The target here is a DNA-binding IclR family transcriptional regulator from Actinomycetes, and the sequence shown may be only one domain of it. The binder is a nanobody, a single-domain antibody. Residue numbers run sequentially along each chain as shown, so they won't match standard antibody numbering.

Target sequence: MSTAAGEDRLLAVAAPVLMQLRDLTGESAQLYRRQGDERVCVAAAERASGLRDTVPVGSALPMGAGSAAQILLAWEEPDRLHRGLRGAKFSAATLASVRRRGWAHSVGEREQGVASVSAPIRGSGGKVIAAVSVSGPIERLTRAPGRLHAVPVMAAAERITEAMRRTS

Starting nanobody: EVQLVESGGGLVQPGGSLRLSCAASGGTIRNSLMGWFRQAPGKEREFVAAILVSQGLTAYADSVKGRFTISADNSKNTAYLQMNSLKPEDTAVYYCAKDSDGDFGDWGQGTLVTVSS

Computed backbone of the complex, before any changes:
């Protein structure tokens, strides 16, 4: 599915979008791809100072927790979806809601005190190939982080998706 | 208590256009996340578009991007969905929704859009 050239293009397209998303929201922004039963942070634009979520590039995180995991799993085929839900901090009902609204949120699933919002990046044919996220302390994002952040995160995902579909 | 009333649905031929309106009362939309959703017969309700009204930021479902435009008019306390280049697969009941807590909790009753020859 992915190639080194395709991965390089995704990272090149995403980098400026992540910086703009960080600047617009004031929160750390990340790009995640699914690799096996994990999600890997493949790019990040970290909030410059103060209390913030820090996710090192290259970090592998479980598919069972967090808004990016919800995004990467929500549109999977039934067998993979059911396997991903075993032991997950979110439910099938949660993933159904993600499919309906087009974005995911999480409060304290992966890490206490951290909230996040994520949206899907799609390749040609509409397949989810990555997730773009913002994350930070619940004190700023609140327990309802989608109110202020769902639209910016979805718009970032749309920009990356559009760029990935263009011939350059 | 916020109430949302959609209007503007109807029957239209493929390639045609419609403009949906969502008039809000009992609260302002100025600082709200407003959204449009749709539900085709036998399918789950799905996201169409959203606007963060205070900043004018918009987002769209992949299936409608480039064809639909969400907007808001604070003076009329109304959100809109301009639907162009309509296709039969756009046939659905369209719902307006308003957020106050990061998830959509206030919903209208829906307006039917039918795209057919």
């Amino acid at each position: 599915m992915s190639t080194a050239a395709g991965e390089d293009r995704l990272l090149a397209v995403a980098a400026p979008v992540l910086m703009q998303l960080r600047d617009l929201t004031g929160e750390s922004a990340q790009l995640y791809r699914r690799q096996g039963d994990e999600r890997v942070c493949v790019a990040a634009a970290e909030r410059a100072s103060g209390l913030r979520d820090t996710v090192p590039v290259g970090s592998a995180l479980p598919m069972g927790a967090g808004s990016a995991a919800q995004i990467l799993l929500a549109w999977e085929e039934p067998d993979r979806l059911h396997r991903g839900l075993r032991g997950a901090k979110f439910s099938a009902a949660t993933l159904a809601s993600v499919r309906r609204r087009g974005w995911a949120h999480s409060v304290g699933e992966r890490e206490q005190g951290v909230a996040s919002v994520s949206a899907p990046i799609r390749g040609s044919g509409g397949k989810v190939i990555a997730a773009v996220s913002v994350s930070g302390p619940i004190e700023r994002l609140t327990r309802a982080p989608g109110r202020l952040h769902a639209v910016p995160v979805m718009a970032a995902a749309e920009r990356i998706t559009e760029a990935m579909r263009r011939t350059s | 208590e916020v109430q949302l009333v959609e209007s503007g649905g109807g029957l239209v031929q493929p390639g045609g256009s419609l403009r949906l309106s969502c008039a809000a009362s009992g609260g302002t939309i100025r600082n709200s996340l407003m959204g449009w959703f749709r539900q085709a017969p036998g399918k789950e309700r799905e996201f169409v578009a959203a606007i963060l009204v205070s900043q004018g930021l918009t987002a769209y479902a992949d299936s409608v991007k480039g064809r639909f435009t969400i907007s808001a008019d604070n003076s009329k306390n109304t959100a809109y969905l301009q639907m162009n280049s309509l296709k039969p697969e756009d046939t659905a009941v369209y719902y307006c929704a308003k957020d106050s807590d990061g998830d959509f909790g206030d919903w209208g009753q829906g307006t039917l859009v039918t795209v057919s020859s």

All structures and outcomes below were computed by a model that judged how good each interface looked; none were measured in a laboratory. Whether any of these designs really binds is unknown.

In its modelled pose, the starting design lay mainly against target helices. Its framework supplied much of the grip: Phe37 and Phe47 packed around the target's Arg100 and Arg101, Phe47 also paired backbone to backbone with Arg100 and touched Met154, and Tyr60 made a backbone hydrogen bond to Glu158. Charge pairs closed one edge, with the binder's Asp62 facing the target's Arg165, and Lys65 facing Glu158 and Glu162. In CDR2, Leu52 rested on Val151, Leu57 on Leu24 and Ala59 on Met154. CDR3 reached Arg147 through Asp99. This design was the first baseline.

## Mutant 1: Leu33Val, Ile51Thr, Asp99Glu

The first mutant carried three replacements. In the baseline, Leu33 in CDR1 lightly touched the target's Gly146, Arg147 and Val151, Ile51 in CDR2 grazed Val151, and Asp99 in CDR3 packed against Arg147.

This was a much poorer predicted binder, so the baseline stayed. The model could not settle on a reliable placement, which leaves no trustworthy new contacts to read. Glu99 kept the negative charge, so loss of charge does not explain the result, and the three effects cannot be separated.

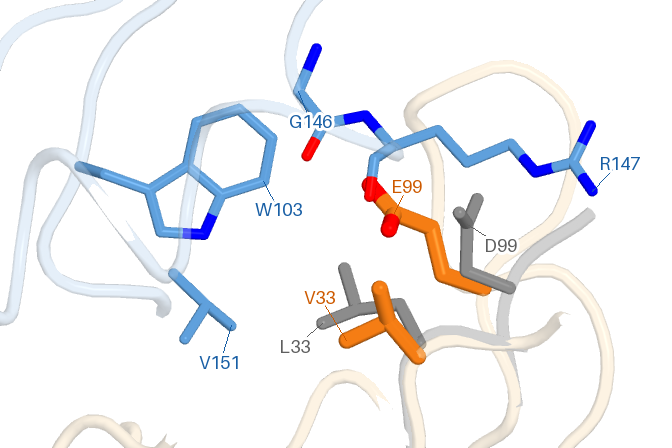
Leu33Val and Asp99Glu, laid onto the earlier design's pose, near target residues Trp103, Gly146, Arg147 and Val151. Dashes in these pictures mark polar contacts in a single prediction; the text goes by what most predictions agree on, which may be fewer bonds.

## Mutant 2: Leu52Phe, Asp99Lys, Ser100Ala

Starting again from the original design, this mutant changed Leu52, which packed on the target's Val151, together with two CDR3 residues near Arg147: Asp99, which packed on it, and Ser100, which only brushed it.

The modelled interface deteriorated badly, and the replacements were dropped. No dependable pose emerged, so the new side chains' contacts are unknown. One likely problem was Lys99, which would have put a positive charge near the target's positive Arg147, though the other two replacements may have contributed.

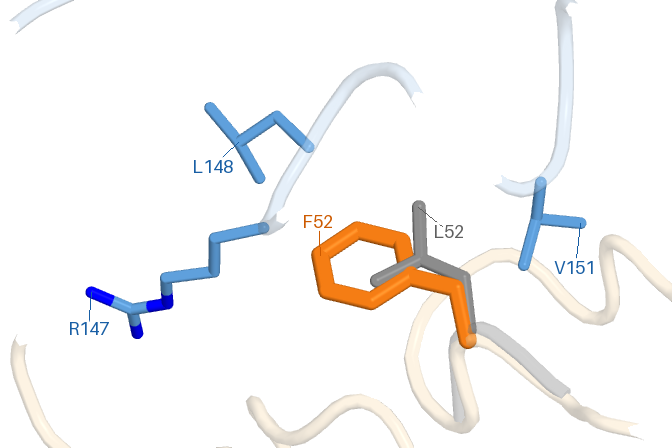
Leu52Phe, laid onto the earlier design's pose, with target residues Arg147, Leu148 and Val151.

## Mutant 3: Ala50Val, Gly102Val, Asp103Glu

Ala50 in CDR2 sat lightly against the target's Val151 and Met154. In CDR3, Gly102 skimmed Trp103, Ala144, Gly146 and Arg147, while Asp103 made slight contact with Arg101 and His105.

The result was a far poorer predicted binder, and the starting design remained the baseline. Again the model gave no placement worth interpreting. Two of the replacements added bulk where small residues had met the target, which may have crowded the interface; the set does not show which one mattered most.

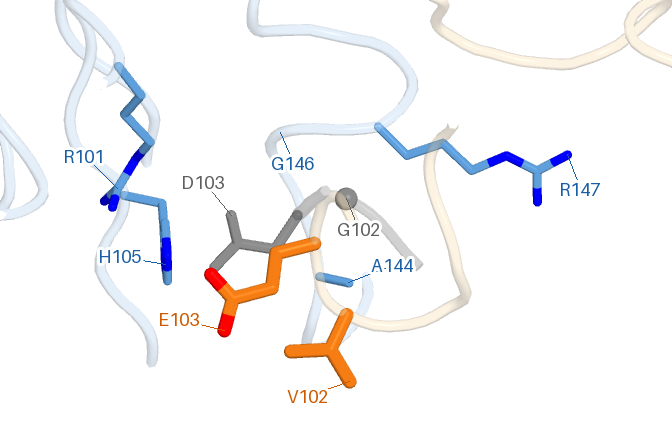
Gly102Val and Asp103Glu, laid onto the earlier design's pose, near target residues Arg101, His105, Ala144, Gly146 and Arg147.

## Mutant 4: Ile51Arg, Asp101Glu, Gly102Pro

Here Ile51, lightly touching the target's Val151, became a long charged residue. Asp101, which grazed Ala144 and Arg147, gained length, and Gly102, close to Trp103, Ala144, Gly146 and Arg147, became proline.

Predicted binding was much poorer, and none of the three was carried forward. The pose was too uncertain to supply new contacts. Arg51 would have brought a charge towards the apolar Val151, a plausible penalty, but the CDR3 replacements could equally have been responsible.

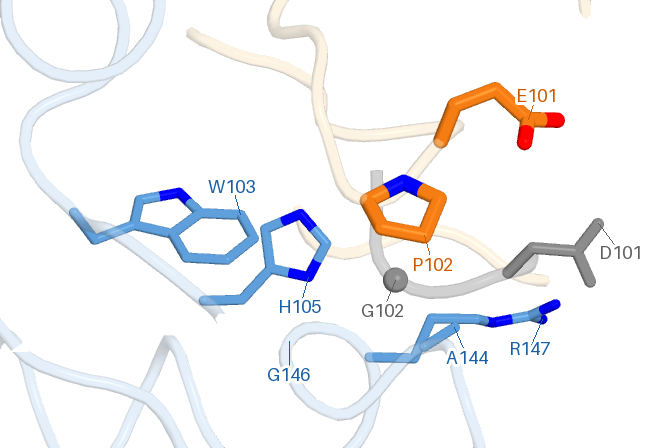
Gly102Pro and Asp101Glu near target residues Trp103, His105, Ala144, Gly146 and Arg147.

## Mutant 5: Leu57Pro, Ala59Gly, Ser100Thr

Two of these replacements fell in CDR2, where Leu57 packed on the target's Leu24 and Ala59 on Met154. The third was in CDR3, where Ser100 had a faint contact with Arg147.

The modelled interface deteriorated sharply, leaving the baseline unchanged. Without a credible pose, the lost contacts can only be guessed at. Both CDR2 replacements reduced the apolar side chain available to the target, which may have weakened the packing there.

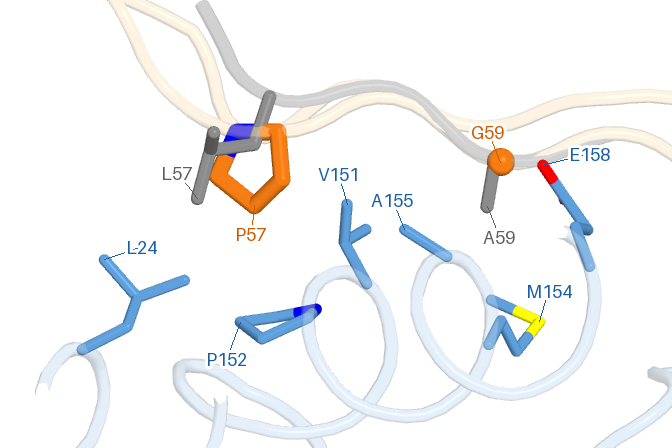
Ala59Gly and Leu57Pro, laid onto the earlier design's pose, near target residues Leu24, Val151, Pro152, Met154, Ala155 and Glu158.

## Mutant 6: Leu33Val

This was a single replacement on the starting design. Leu33 had made only light contact with the target's Gly146, Arg147 and Val151, and valine is a slightly smaller apolar residue.

Even so, it was a much poorer predicted binder, and Leu33 stayed in the baseline. The model lost confidence in the placement altogether. The light contacts of the old residue do not explain so large a drop from so modest a replacement.

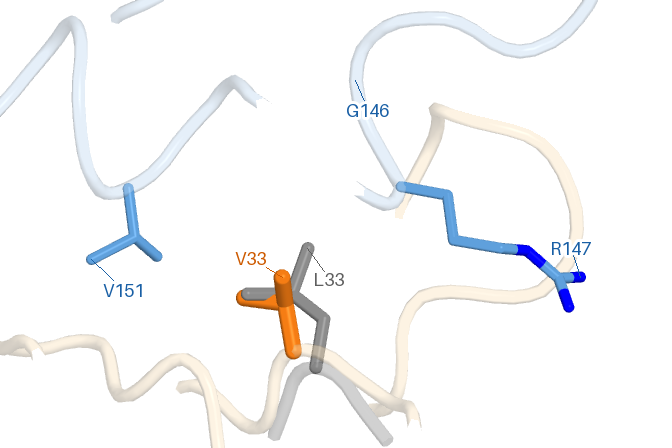
Leu33Val near target residues Gly146, Arg147 and Val151.

## Mutant 7: Ala50Leu, Leu57Ile, Asp99Gly

Ala50 lay near the target's Val151 and Met154, Leu57 packed on Leu24, and Asp99 packed on Arg147. The replacements enlarged the first, reshaped the second and stripped the third of its side chain.

Predicted binding was far poorer, so all three were set aside. No firm pose was available. Gly99 had no side chain to offer Arg147, which may have hurt, but this combination cannot say whether Leu50 or Ile57 helped or harmed.

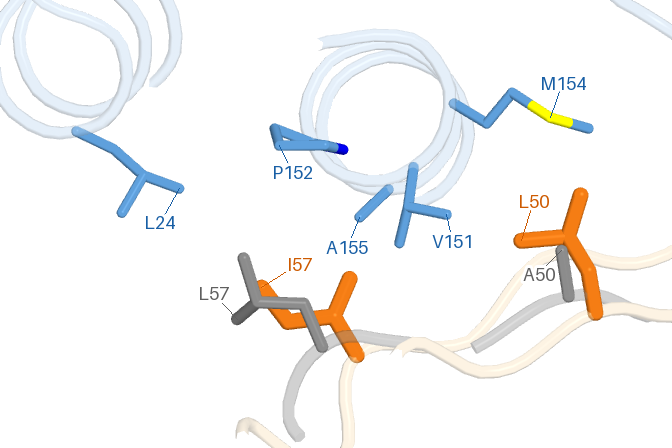
Leu57Ile and Ala50Leu near target residues Leu24, Val151, Pro152, Met154 and Ala155.

## Mutant 8: Asn31Gly, Ala59Phe, Asp101Glu

Asn31 in CDR1 touched the target's Arg147 only lightly. Ala59 packed on Met154, and Asp101 skirted Ala144 and Arg147.

The modelled interface was much worse than the baseline's, and the starting design was kept once more. The placement was unreliable, so no new contacts can be claimed. Phe59 is far larger than the alanine it replaced and may not have fitted against the helix, although the other replacements remain possible causes.

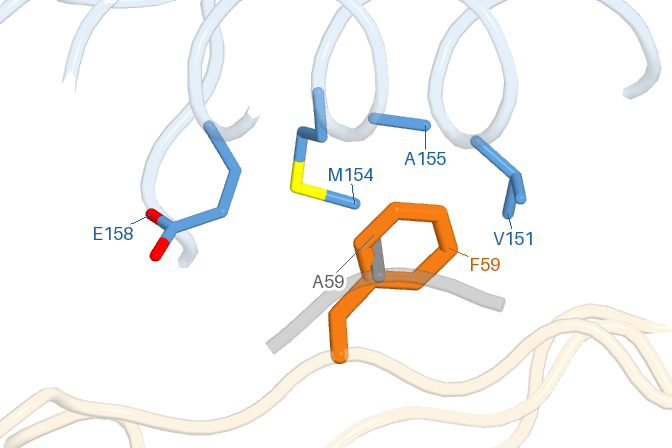
Ala59Phe near target residues Val151, Met154, Ala155 and Glu158.

## Mutant 9: Asp99Phe, Ser100Asn, Asp101Leu

All three replacements were in CDR3, beside the target's Arg147. Asp99 packed on that arginine, Ser100 barely met it, and Asp101 lightly touched both it and Ala144.

This was another much poorer predicted binder, and the baseline did not move. Its pose could not be trusted. Removing two negative charges near a positive arginine is one plausible reason, though the replacements were not tested separately.

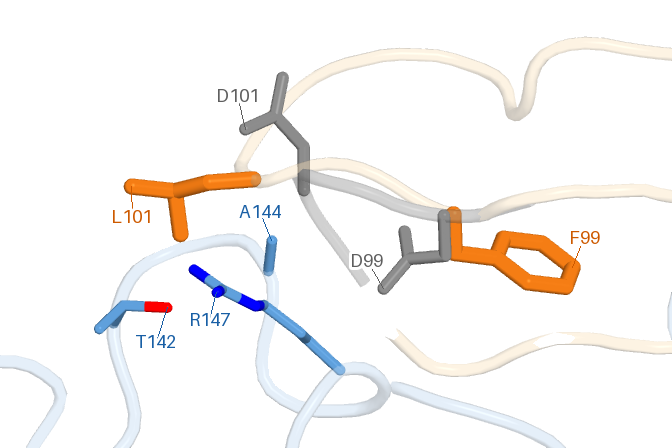
Asp101Leu and Asp99Phe, laid onto the earlier design's pose, near target residues Thr142, Ala144 and Arg147.

## Mutant 10: Leu33Val, Asp99Met, Ser100Asp

Leu33Val returned, now with two CDR3 replacements. In the baseline, Leu33 lightly touched the target's Gly146, Arg147 and Val151, Asp99 packed on Arg147, and Ser100 scarcely reached it.

This was a better predicted binder and became the new baseline, carrying all three replacements. Val33 now packed on Val151, and Met99 packed on Trp103, Gly146 and Arg147, while Asp100 had no steady contact. Met99's longer, apolar side chain probably helped it cover more of this surface. Leu33Val had fared badly alone, so its value appears to depend on its partners, but the set does not isolate which partner mattered.

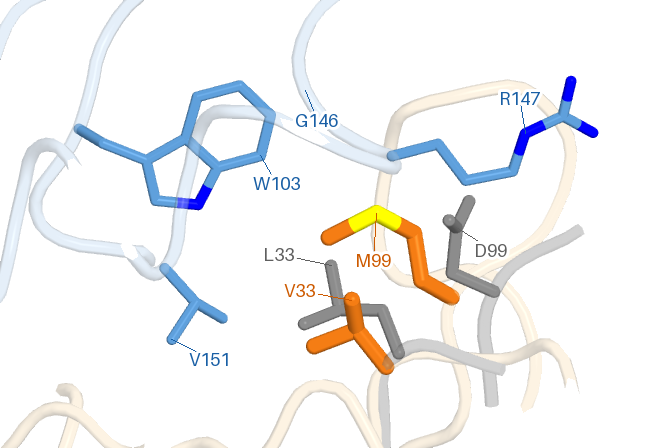
Leu33Val and Asp99Met near target residues Trp103, Gly146, Arg147 and Val151.

## Mutant 11: Val33Met, Ile51Phe, Ala59Tyr

Built on the new baseline, this mutant enlarged three side chains. Val33 packed on the target's Val151, Ile51 touched the same residue lightly, and Ala59 packed on Met154 and Ala155.

The modelled interface deteriorated severely, and the replacements were discarded. The model offered no convincing placement. Added bulk at all three positions may have been too much for a closely packed surface, but blame cannot be assigned to one.

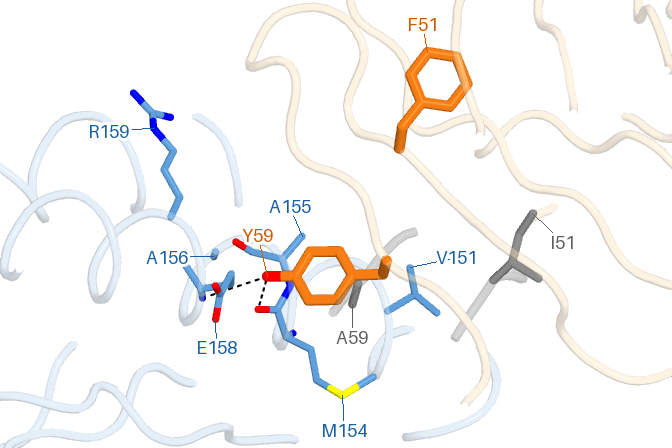
Ala59Tyr and Ile51Phe near target residues Val151, Met154, Ala155, Ala156, Glu158 and Arg159.

## Mutant 12: Leu57Ile

Only Leu57 changed here. In the baseline it packed on the target's Leu24.

The modelled interface improved, and Ile57 joined the baseline. It packed on Val151 and Pro152 as well as Leu24, and the binder's Leu52 gained contact with Pro152. Leucine and isoleucine are equally apolar and have the same number of atoms, so the likely reason is side-chain shape. As a lone replacement, this one can be credited with the gain.

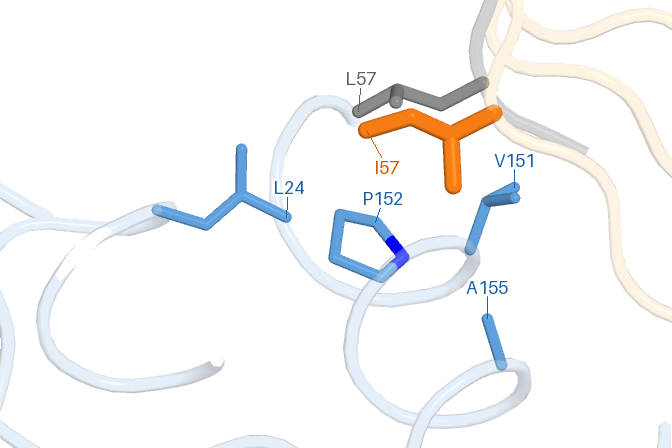
Leu57Ile near target residues Leu24, Val151, Pro152 and Ala155.

## Mutant 13: Ile57Met

The same position was tested again, replacing the Ile57 that packed on the target's Leu24, Val151 and Pro152.

This was a poorer predicted binder, though not a collapse, and Ile57 was retained. Met57 still packed on all three target residues, but the neighbouring Leu52 lost its contact with Pro152. Methionine's more flexible, unbranched side chain may have supported that arrangement less well.

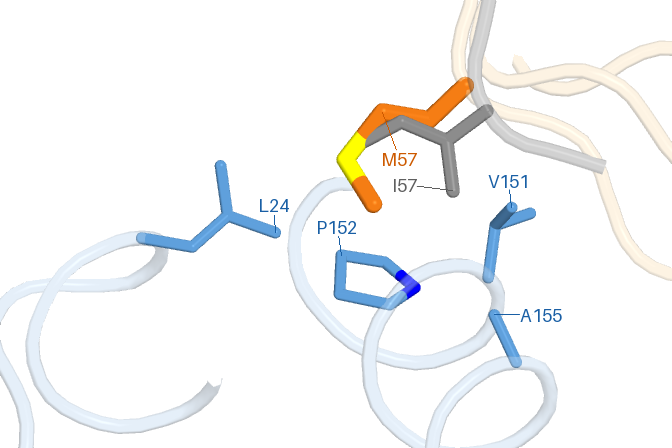
Ile57Met near target residues Leu24, Val151, Pro152 and Ala155.

## Mutant 14: Val33Thr, Leu52Ser, Asp103Phe

In the baseline, Val33 packed on the target's Val151, Leu52 packed on Val151 and Pro152, and Asp103 formed a salt bridge with Arg101.

Predicted binding became much poorer, and the baseline held. No reliable pose remained. Phe103 could not preserve the charge pairing with Arg101, a likely cost, while the two polar replacements may also have weakened apolar packing.

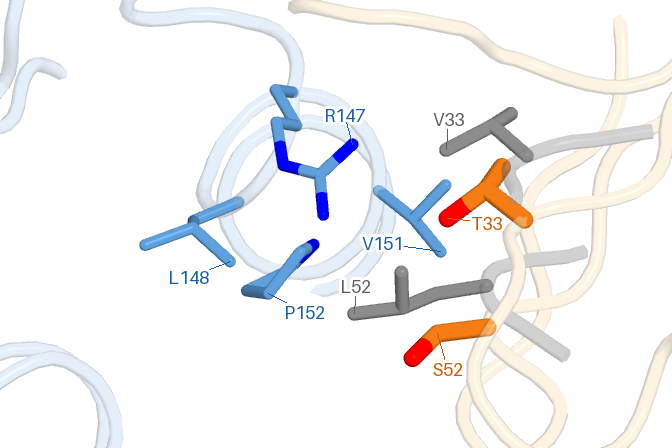
Leu52Ser and Val33Thr near target residues Arg147, Leu148, Val151 and Pro152.

## Mutant 15: Asn31Asp, Phe104Tyr, Gly105Asp

Asn31 lightly touched the target's Arg147, and Phe104 lightly touched Trp103. Gly105 had no steady contact with the target.

This was a better predicted binder, and all three replacements entered the baseline. Asp31 made a hydrogen bond to Arg147 through its backbone, and Val33 now packed on Arg147 too. Tyr104 kept only a light contact with Trp103, and Asp105 still had none. A negative charge near Arg147 may have favoured the new arrangement, but the gain belongs to the set, not to Asp31 alone.

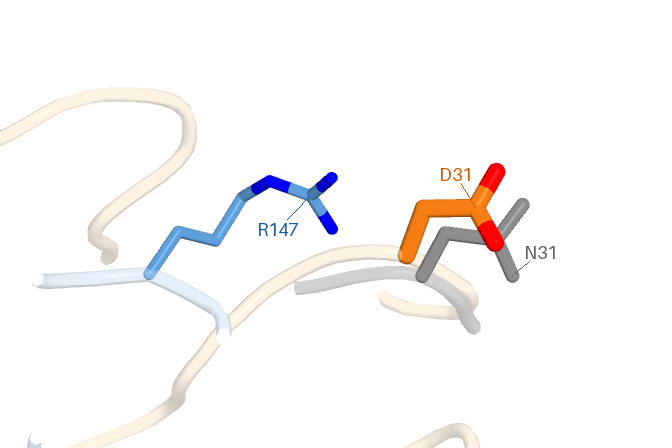
Asn31Asp near target residue Arg147.

## The final design

Mutant 15 was the best design overall. It was a far better predicted binder than the starting design, with a confident modelled interface.

Final nanobody: EVQLVESGGGLVQPGGSLRLSCAASGGTIRDSVMGWFRQAPGKEREFVAAILVSQGITAYADSVKGRFTISADNSKNTAYLQMNSLKPEDTAVYYCAKMDDGDYDDWGQGTLVTVSS

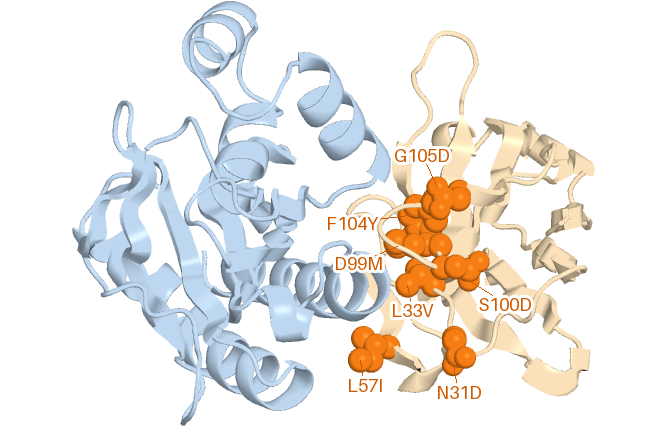
The whole final complex, with the target in pale blue, the binder in pale orange, and the side chains that differ from the start shown as orange spheres.

## What this target wants from a binder

The predictions favored a compact apolar patch in CDR2 facing the target's Leu24, Val151 and Pro152. Ile57 was the clearest lesson: it beat both leucine and methionine in single-replacement comparisons. Leu52 suited the same patch, while phenylalanine and serine there appeared only in mutants that did poorly. Ala59 was best left alone on present evidence, since glycine, phenylalanine and tyrosine all featured in failed combinations.

Around the target's Arg147 and Trp103, the favored CDR3 residue was Met99, with a long apolar side chain. Glutamate, lysine, glycine and phenylalanine at that position all came in losing sets, so neither charge nor greasiness alone predicts success. Val33 worked beside Met99 and Asp100 but not by itself in the starting design, a reminder to judge it in context. Asp31 looked useful near Arg147, with its individual contribution unproven.

Asp103 is worth keeping for its modelled salt bridge with the target's Arg101. Caution also applies to enlarging Ala50 or Gly102, or replacing Ile51 or Asp101, because every such attempt sat in a much poorer mutant, always with other replacements.

Finally, the framework contacts deserve protection: Phe37 and Phe47 near Arg100 and Arg101, Tyr60 at Glu158, Asp62 with Arg165, and Lys65 beside Glu158 and Glu162. None was tested by replacement, so their importance is inferred from the modelled contacts alone.